User: The target is a NIF system FeS cluster assembly NifU N-terminal domain-containing protein from the Microgenomates group, and the binder is a nanobody.

Target: MSDLYQEIILNHAGNPRNFGTLTHSTHTLKEANASCGDMVEMQLLIKNGKVQDVKWRGVGCAISTASCSMVSELIKGKPVAFAKKLTEELLLKEMGMNAILPTREKCLLLPLRALQHLP

Starting nanobody: EVQLVESGGGVVQPGGSLRLSCAASGFTISDAILYWYRQAAGIERELIASINSDGLTWYVDSVKGRFTISRDNSENTMYLQMNSLRAEDTGLYYCAARPRDPPGDIDSEPHFYWGQGTLVTVSS

Computed backbone of the complex, before any changes:
């Protein structure tokens, strides 16, 4: 089992992409995990059916932070339909992971759950 | 010794207000994520509000617009202002705190500190 995922996660947790607030956002999405205490606010600029820009704030653990960081990069410039259809499998692949502990799965899925609030 | 001590619970009429306090000792709340949970009879404890070190808040839908979580880092205390109280708000209210995780620790369970709870009864 490789520890490459620790390097990827720590890089994103220490250097989160698209972190912050988005001026003139069209959508604000919030989610929280009661069991691990993480939370996220995602602000999206959606125009012509595409996610033109994204910023996010919050979270509490490295896995949630890395997930939000990666998801923000993956959805930028993409159709809303793509953002709503992101999967756990794709996120695991981007993190260099084959599997995740069940207790950490909610941390990984936090930004995906937030995206499910899109109409 | 880390302690969280709630106060401000009591009996109140529907439509009334209460302000709960949660005083922390043994650690500094400034970098922590802070939470209020409640437990009504026959129901599992639920997260109702949280606030992070940047001031970002989250509320469960049933309390949105009525409850306000806040923190006073200089007093090492957090608060829950509860307005427009309803009978369904009756329950035992707990504060909780999660200090910042160490930078290299991605595999351990989150570290929580819990208060003992303060009872809120909304009854006419």
């Amino acid at each position: 089992m490789s520890d490459l995922y620790q390097e990827i996660i720590l890089n994103h947790a220490g250097n989160p992409r698209n972190f912050g607030t988005l001026t003139h956002s069209t959508h604000t999405l919030k989610e929280a995990n009661a069991s691990c205490g993480d939370m996220v606010e995602m602000q999206l600029l959606i125009k012509n059916g595409k996610v033109q820009d994204v910023k996010w704030r919050g979270v509490g653990c490295a896995i949630s932070t890395a997930s939000c960081s990666m998801v923000s990069e993956l959805i930028k410039g993409k159709p809303v339909a793509f953002a709503k259809k992101l999967t756990e499998e794709l996120l695991l692949k981007e993190m260099g992971m084959n599997a995740i502990l069940p207790t950490r799965e909610k941390c990984l899925l936090l930004p995906l759950r937030a995206l499910q609030h899109l109409p | 010794e880390v302690q969280l001590v709630e106060s401000g619970g009591g009996v109140v009429q529907p439509g009334g207000s209460l302000r709960l306090s949660c005083a922390a000792s043994g650690f500094t709340i400034s970098d922590a994520i802070l939470y209020w949970y409640r437990q009504a009879a026959g129901i599992e404890r639920e997260l109702i509000a949280s606030i992070n070190s940047d001031g970002l808040t989250w509320y469960v839908d049933s309390v949105k617009g009525r409850f306000t979580i806040s923190r006073d880092n200089s007093e090492n205390t957090m608060y829950l202002q509860m307005n427009s109280l309803r009978a369904e708000d009756t329950g035992l209210y707990y504060c909780a705190a999660r200090p910042r995780d160490p930078p290299g620790d991605i595999d351990s369970e989150p570290h929580f500190y819990w208060g003992q709870g303060t009872l809120v009864t909304v009854s006419s």

What is the site like?

Model: It spans the target's Cys36 and Gly60 loops, strands bearing Lys30, Asp38, Met39 and Arg57, and neighboring helices. Numbering is sequential along each chain, not by antibody convention. However plausible, all structures and binding effects here are computed, not measured.

User: What does the binder change Arg98→Lys do?

Model: In CDR3, Arg98 forms a salt bridge with target Asp38, hydrogen-bonds to the Cys36 backbone and rests on Gly60. Lysine ranks worse, with no reliable pose. Charge alone probably cannot replace arginine's branched hydrogen-bonding group.

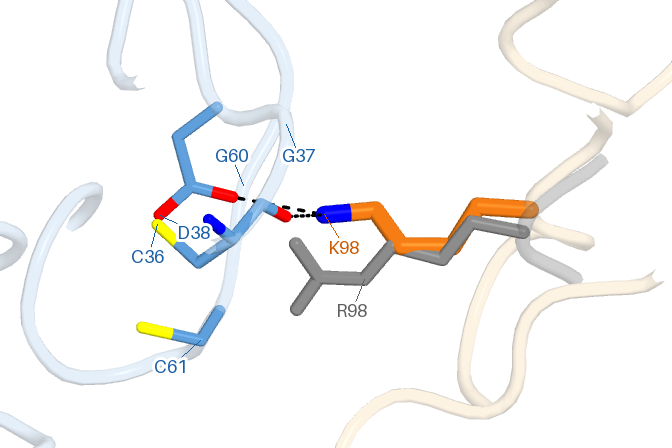
Arg98→Lys, with the old side chain gray, the new orange, and target residues including Cys36 and Asp38 blue. In every panel, a dashed line is a polar contact in that particular model; the discussion ignores those that don't recur across predictions.

User: And Asp54→Trp?

Model: This CDR2 aspartate only grazes target Arg57. Predicted binding is sharply reduced, and the binder's placement becomes uncertain. A bulky ring may suit this spot less than a small acid.

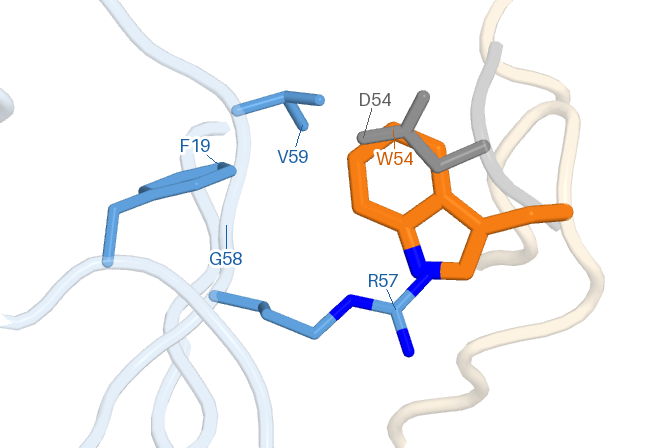
Asp54→Trp near target Phe19, Arg57 and Val59.

User: What about Thr57→Asp?

Model: Thr57, in CDR2, hydrogen-bonds through its backbone to target Lys30. The candidate ranks better and becomes the working design. Aspartate keeps that bond and adds a salt bridge to Lys30, the likely benefit. Binder Ile33 and Asn52 also gain contact with target Val59.

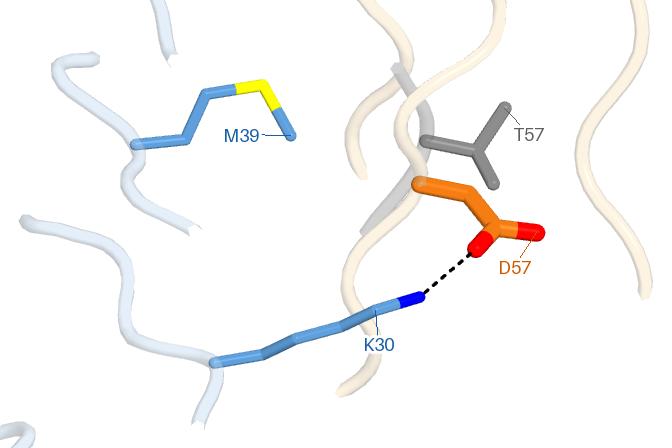
Thr57→Asp beside target Lys30 and Met39.

User: Suppose Ile33→Leu, Ile51→Val, Leu56→Thr and Phe112→Met come together?

Model: Ile33 in CDR1 touches target Val59, and Phe112 in CDR3 touches Cys36. In CDR2, Ile51 brushes target Met39, while Leu56 lies across Lys30, Met39, Glu41 and Arg57. The combination underperforms in silico.

Leu33 and Met112 keep their partners, and Val51 has none. Thr56 hydrogen-bonds to target Arg57 but loses Lys30 and Glu41. Binder Asp54 gains a salt bridge to Arg57, while Ser50 leaves Met39. Lost packing may outweigh the polar gains, though no change is isolated.

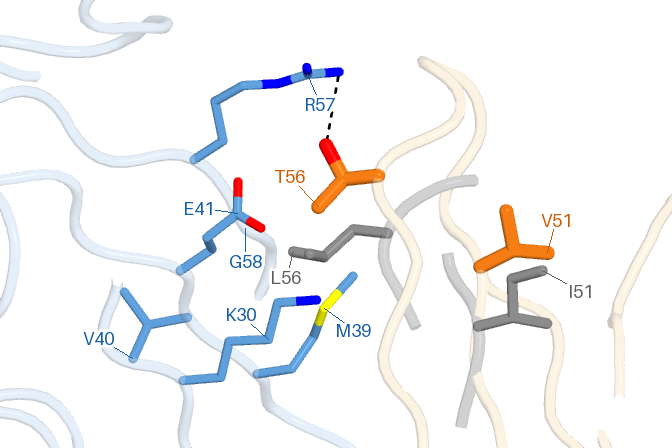
Leu56→Thr and Ile51→Val near target Met39, Glu41 and Arg57.

User: How does Asn52→Ala fare?

Model: Asn52, in CDR2, sits against target Val59. The modelled interaction gets stronger, so alanine is kept. It still touches Val59, and binder Asp54 gains a salt bridge to target Arg57. The smaller side chain may let the loop settle better.

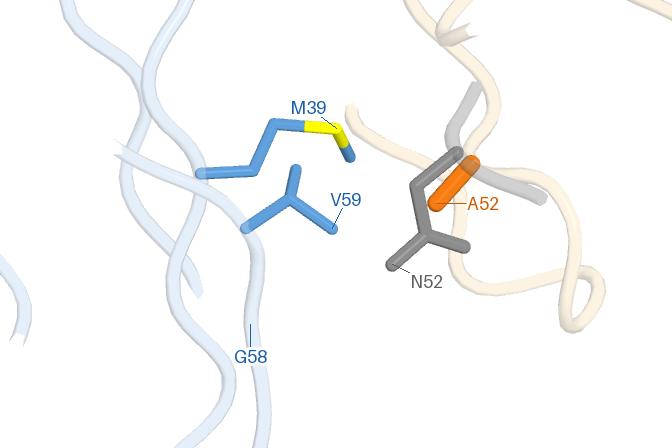
Asn52→Ala beside target Met39 and Val59.

User: And Ser108→Ala?

Model: Ser108, in CDR3, has no lasting target contact. Predicted binding is essentially unchanged, and the working design stays. Alanine merely skims target Arg104, so the hydroxyl seems dispensable.

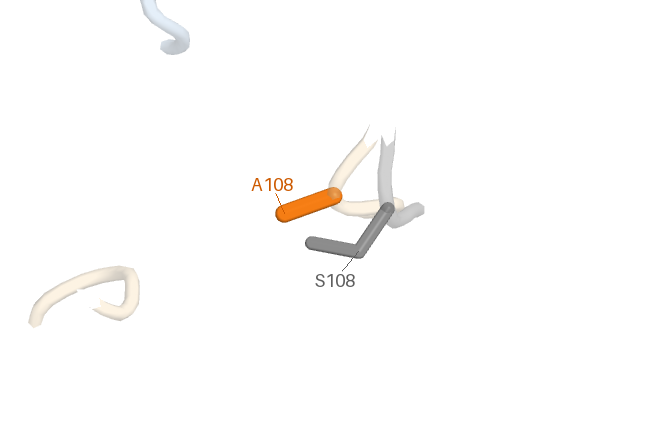
Ser108→Ala, with no target residue close enough to draw.

User: What happens with Leu56→Asp?

Model: Leu56 covers target Lys30, Met39, Glu41 and Arg57. Aspartate is strongly disfavored by the calculation and yields no dependable pose. Leucine probably fits the methionine and the carbon stems of the charged residues, whereas a short acid covers less and may repel Glu41.

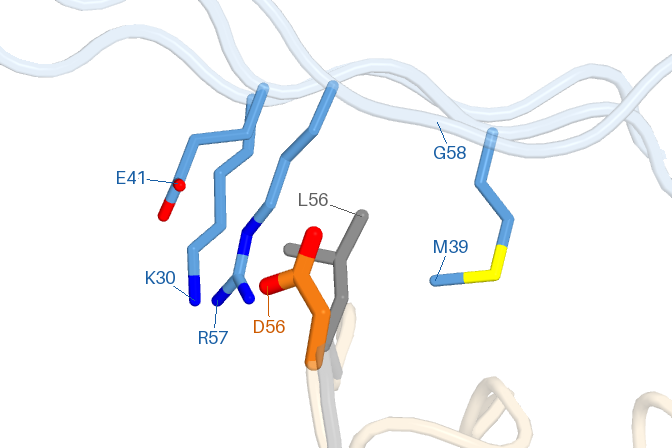
Leu56→Asp laid onto the earlier pose, near target Met39 and Glu41.

User: What about Arg98→Tyr?

Model: Arg98 engages target Asp38 and the Cys36 backbone. This candidate ranks far worse and cannot be placed with confidence. Together with lysine's result, that suggests a need for both arginine's charge and its shape.

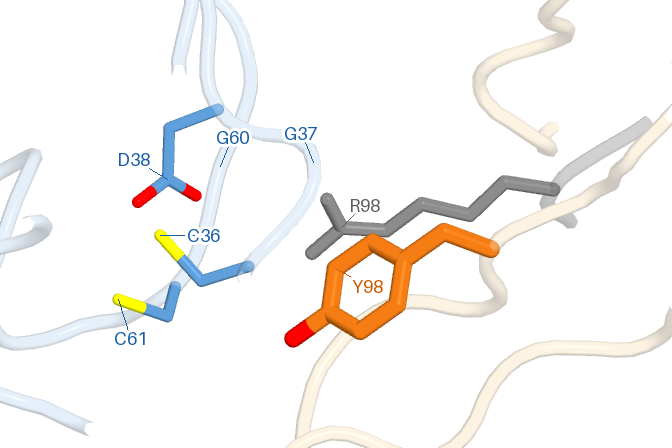
Arg98→Tyr near target Cys36, Asp38 and Gly60.

User: And Tyr35→Trp?

Model: Tyr35, in CDR1, lies against target Gly37 and hydrogen-bonds to its backbone. The modelled interaction gets much weaker. Tryptophan still touches Gly37 but loses the bond, and binder Pro110 leaves target Cys36. The larger ring, lacking a hydroxyl, probably fits this exposed backbone poorly.

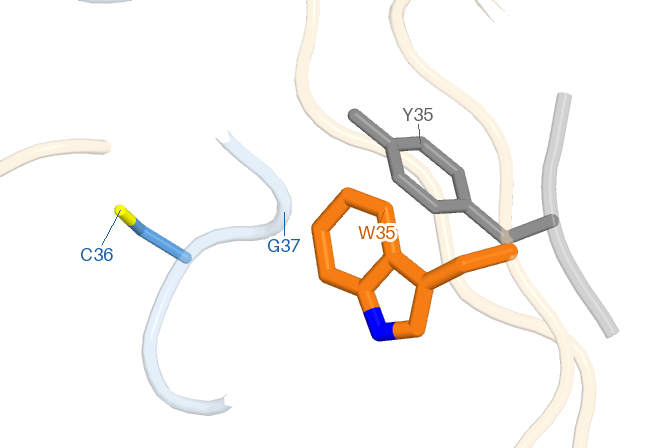
Tyr35→Trp beside target Cys36 and Gly37.

User: How about Asp54→Phe?

Model: Asp54 now forms a salt bridge with target Arg57. Predicted binding is reduced. Phenylalanine contacts target Arg57, Gly58 and Val59, while binder Leu56 loses Arg57. The new packing apparently cannot repay the lost charge pair.

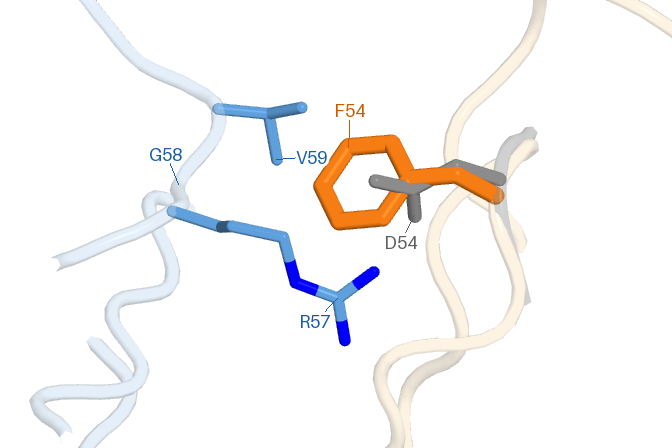
Asp54→Phe beside target Arg57, Gly58 and Val59.

User: What do Asp31→Arg, Ala32→Tyr, Pro99→Tyr and Ser108→Ala do together?

Model: The first pair lies in CDR1 and the second in CDR3, all without steady target contact. The candidate outperforms in silico and becomes the working design.

Of the new residues, only Ala108 even grazes the target, at Arg104. Elsewhere, binder Asp101, Pro103 and Ile106 gain contacts with target Cys61, Ala13 and Ile63, respectively. An indirect reshaping of CDR3 is plausible, but no single change can take the credit.

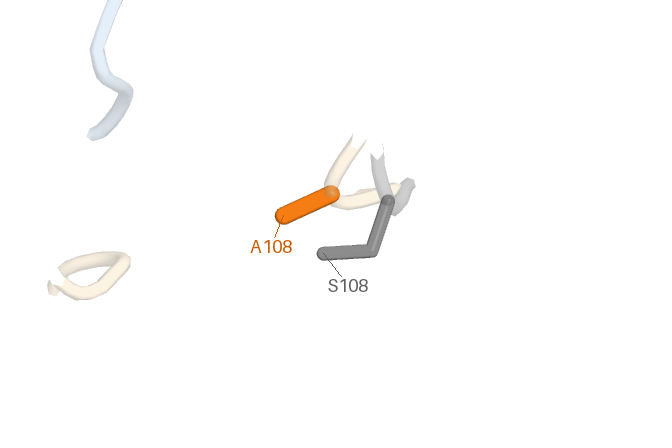
Ser108→Ala, with no target residue within drawing range.

User: And Ile51→Leu?

Model: Ile51 lightly brushes target Met39. The candidate ranks about the same, so isoleucine stays. Leucine makes no lasting contact, suggesting that this position contributes little directly.

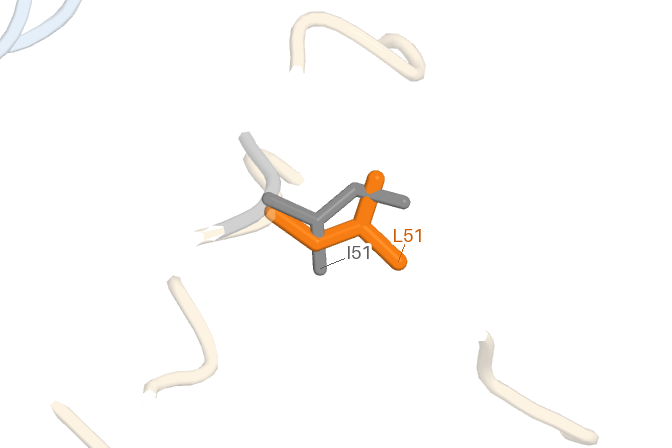
Ile51→Leu, with no target residue near enough to show.

User: What about Pro103→Leu?

Model: Pro103, in CDR3, rests on Ala13 in a target helix. Predicted binding is about unchanged, and proline remains. Leucine keeps Ala13 and also reaches target Thr65, so either nonpolar side chain seems adequate.

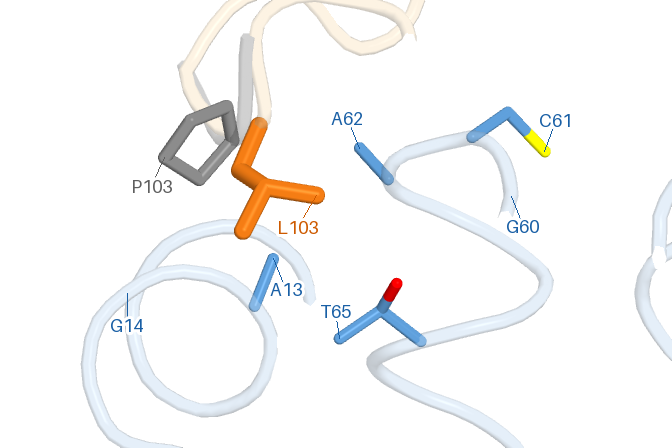
Pro103→Leu near target Ala13 and Thr65.

User: How do Ala52→Leu, Leu56→Asn, Asp101→His and Asp107→Trp fare together?

Model: Ala52 now only skims target Met39, and Leu56 covers its strand patch. In CDR3, Asp101 touches target Gly60 and Cys61, bonding backbone to backbone with Gly60, while Asp107 grazes Arg104. The set ranks far worse.

Leu52 contacts target Met39 and Val59. Trp107 meets target Tyr5, Ile63, Leu101 and Arg104, with a backbone hydrogen bond to the last. However, Asn56 retains only Arg57, His101 disengages, binder Pro103 loses Ala13, and Ile106 trades target Ile63 for Ala62. The losses probably outweigh the gains, though their shares cannot be separated.

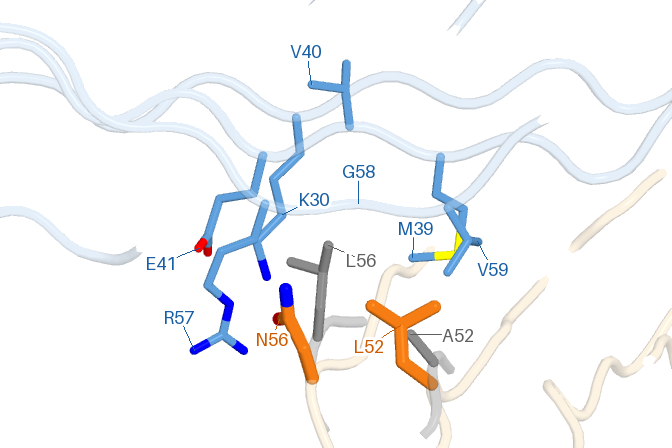
Leu56→Asn and Ala52→Leu near target Met39, Arg57 and Val59.

User: And Pro103→Asn?

Model: Proline's partner is target Ala13. The modelled interaction gets weaker. Asparagine holds no steady contact and binder Asp101 loses target Cys61, although Ala108 gains a backbone hydrogen bond to target Arg104. Since leucine is tolerated, nonpolar contact probably matters more than proline's rigidity.

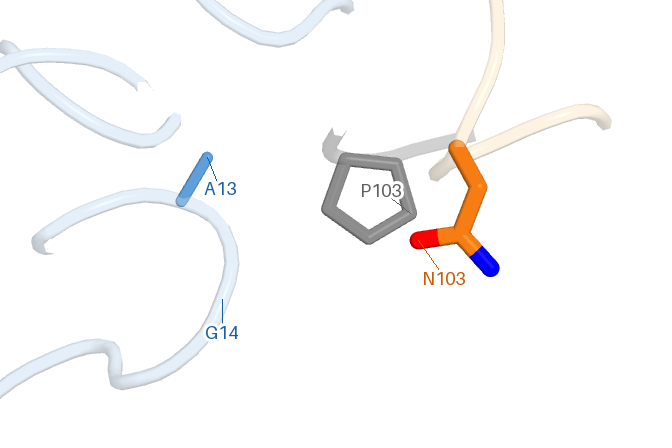
Pro103→Asn near target Ala13 and Gly14.

User: What does Ala52→Asn do?

Model: Alanine just brushes target Met39. Restoring asparagine is disfavored by the calculation. It grazes target Met39 and Gly58, while binder Asp54 loses its salt bridge and Pro103 leaves target Ala13. This supports the idea that a small residue here helps its neighbors engage.

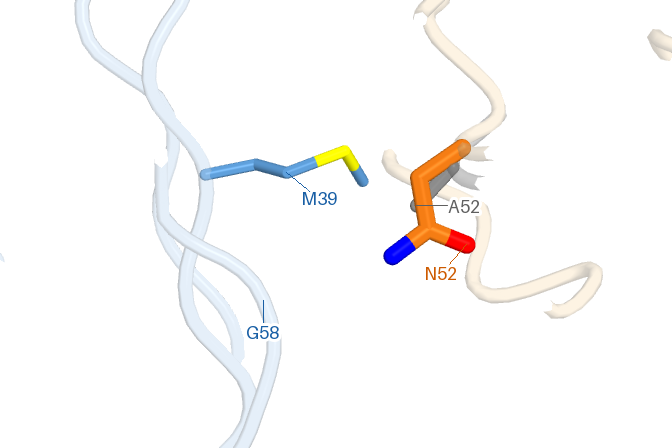
Ala52→Asn beside target Met39 and Gly58.

User: What about Tyr35→Thr, Leu56→Glu, Asp57→Trp and Arg100→Leu?

Model: Tyr35 bonds to target Gly37, Leu56 covers the Met39 patch, Asp57 pairs with target Lys30, and Arg100 in CDR3 touches Gly60. Predicted binding is greatly reduced, with no trustworthy pose from which to read contacts. Removing several interface side chains at once is the likely cause.

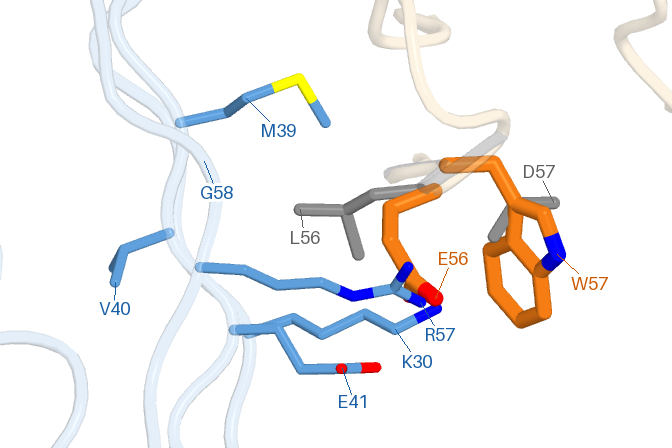
Leu56→Glu and Asp57→Trp laid onto the earlier pose, near target Lys30, Met39 and Glu41.

User: Which design ranks best overall?

Model: The working design carrying Asp31→Arg, Ala32→Tyr, Asn52→Ala, Thr57→Asp, Pro99→Tyr and Ser108→Ala. It ranks far better than the start, and its interface is confidently predicted.

Final nanobody: EVQLVESGGGVVQPGGSLRLSCAASGFTISRYILYWYRQAAGIERELIASIASDGLDWYVDSVKGRFTISRDNSENTMYLQMNSLRAEDTGLYYCAARYRDPPGDIDAEPHFYWGQGTLVTVSS

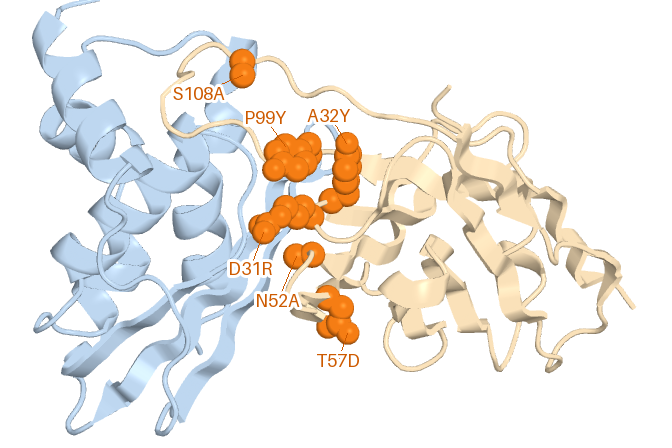
The final complex, with the target pale blue, the binder pale orange and changed side chains as orange spheres.

User: What does this target want from a binder?

Model: Around target Cys36, Gly37 and Asp38, the predictions favor binder Arg98 and Tyr35, which offer hydrogen bonds to the backbone and, from arginine, a matching charge. In CDR2, they favor leucine at 56 over the Met39 patch, aspartates at 54 and 57 facing target Arg57 and Lys30, and a small alanine at 52. Binder position 103 suits a nonpolar residue against target Ala13.

Other modelled contacts go untested: framework Tyr37 and Leu47 on target Ala34, binder Trp58 along the Lys30 strand, Ile106 on the helices, and Pro110 and Phe112 on target Cys36.

The predictions disfavor lysine or tyrosine at 98, tryptophan at 35, aromatics at 54, asparagine at 52 or 103, and aspartate, or probably any polar residue, at 56. They also argue against adding bulk at the expense of existing hydrogen bonds and salt bridges.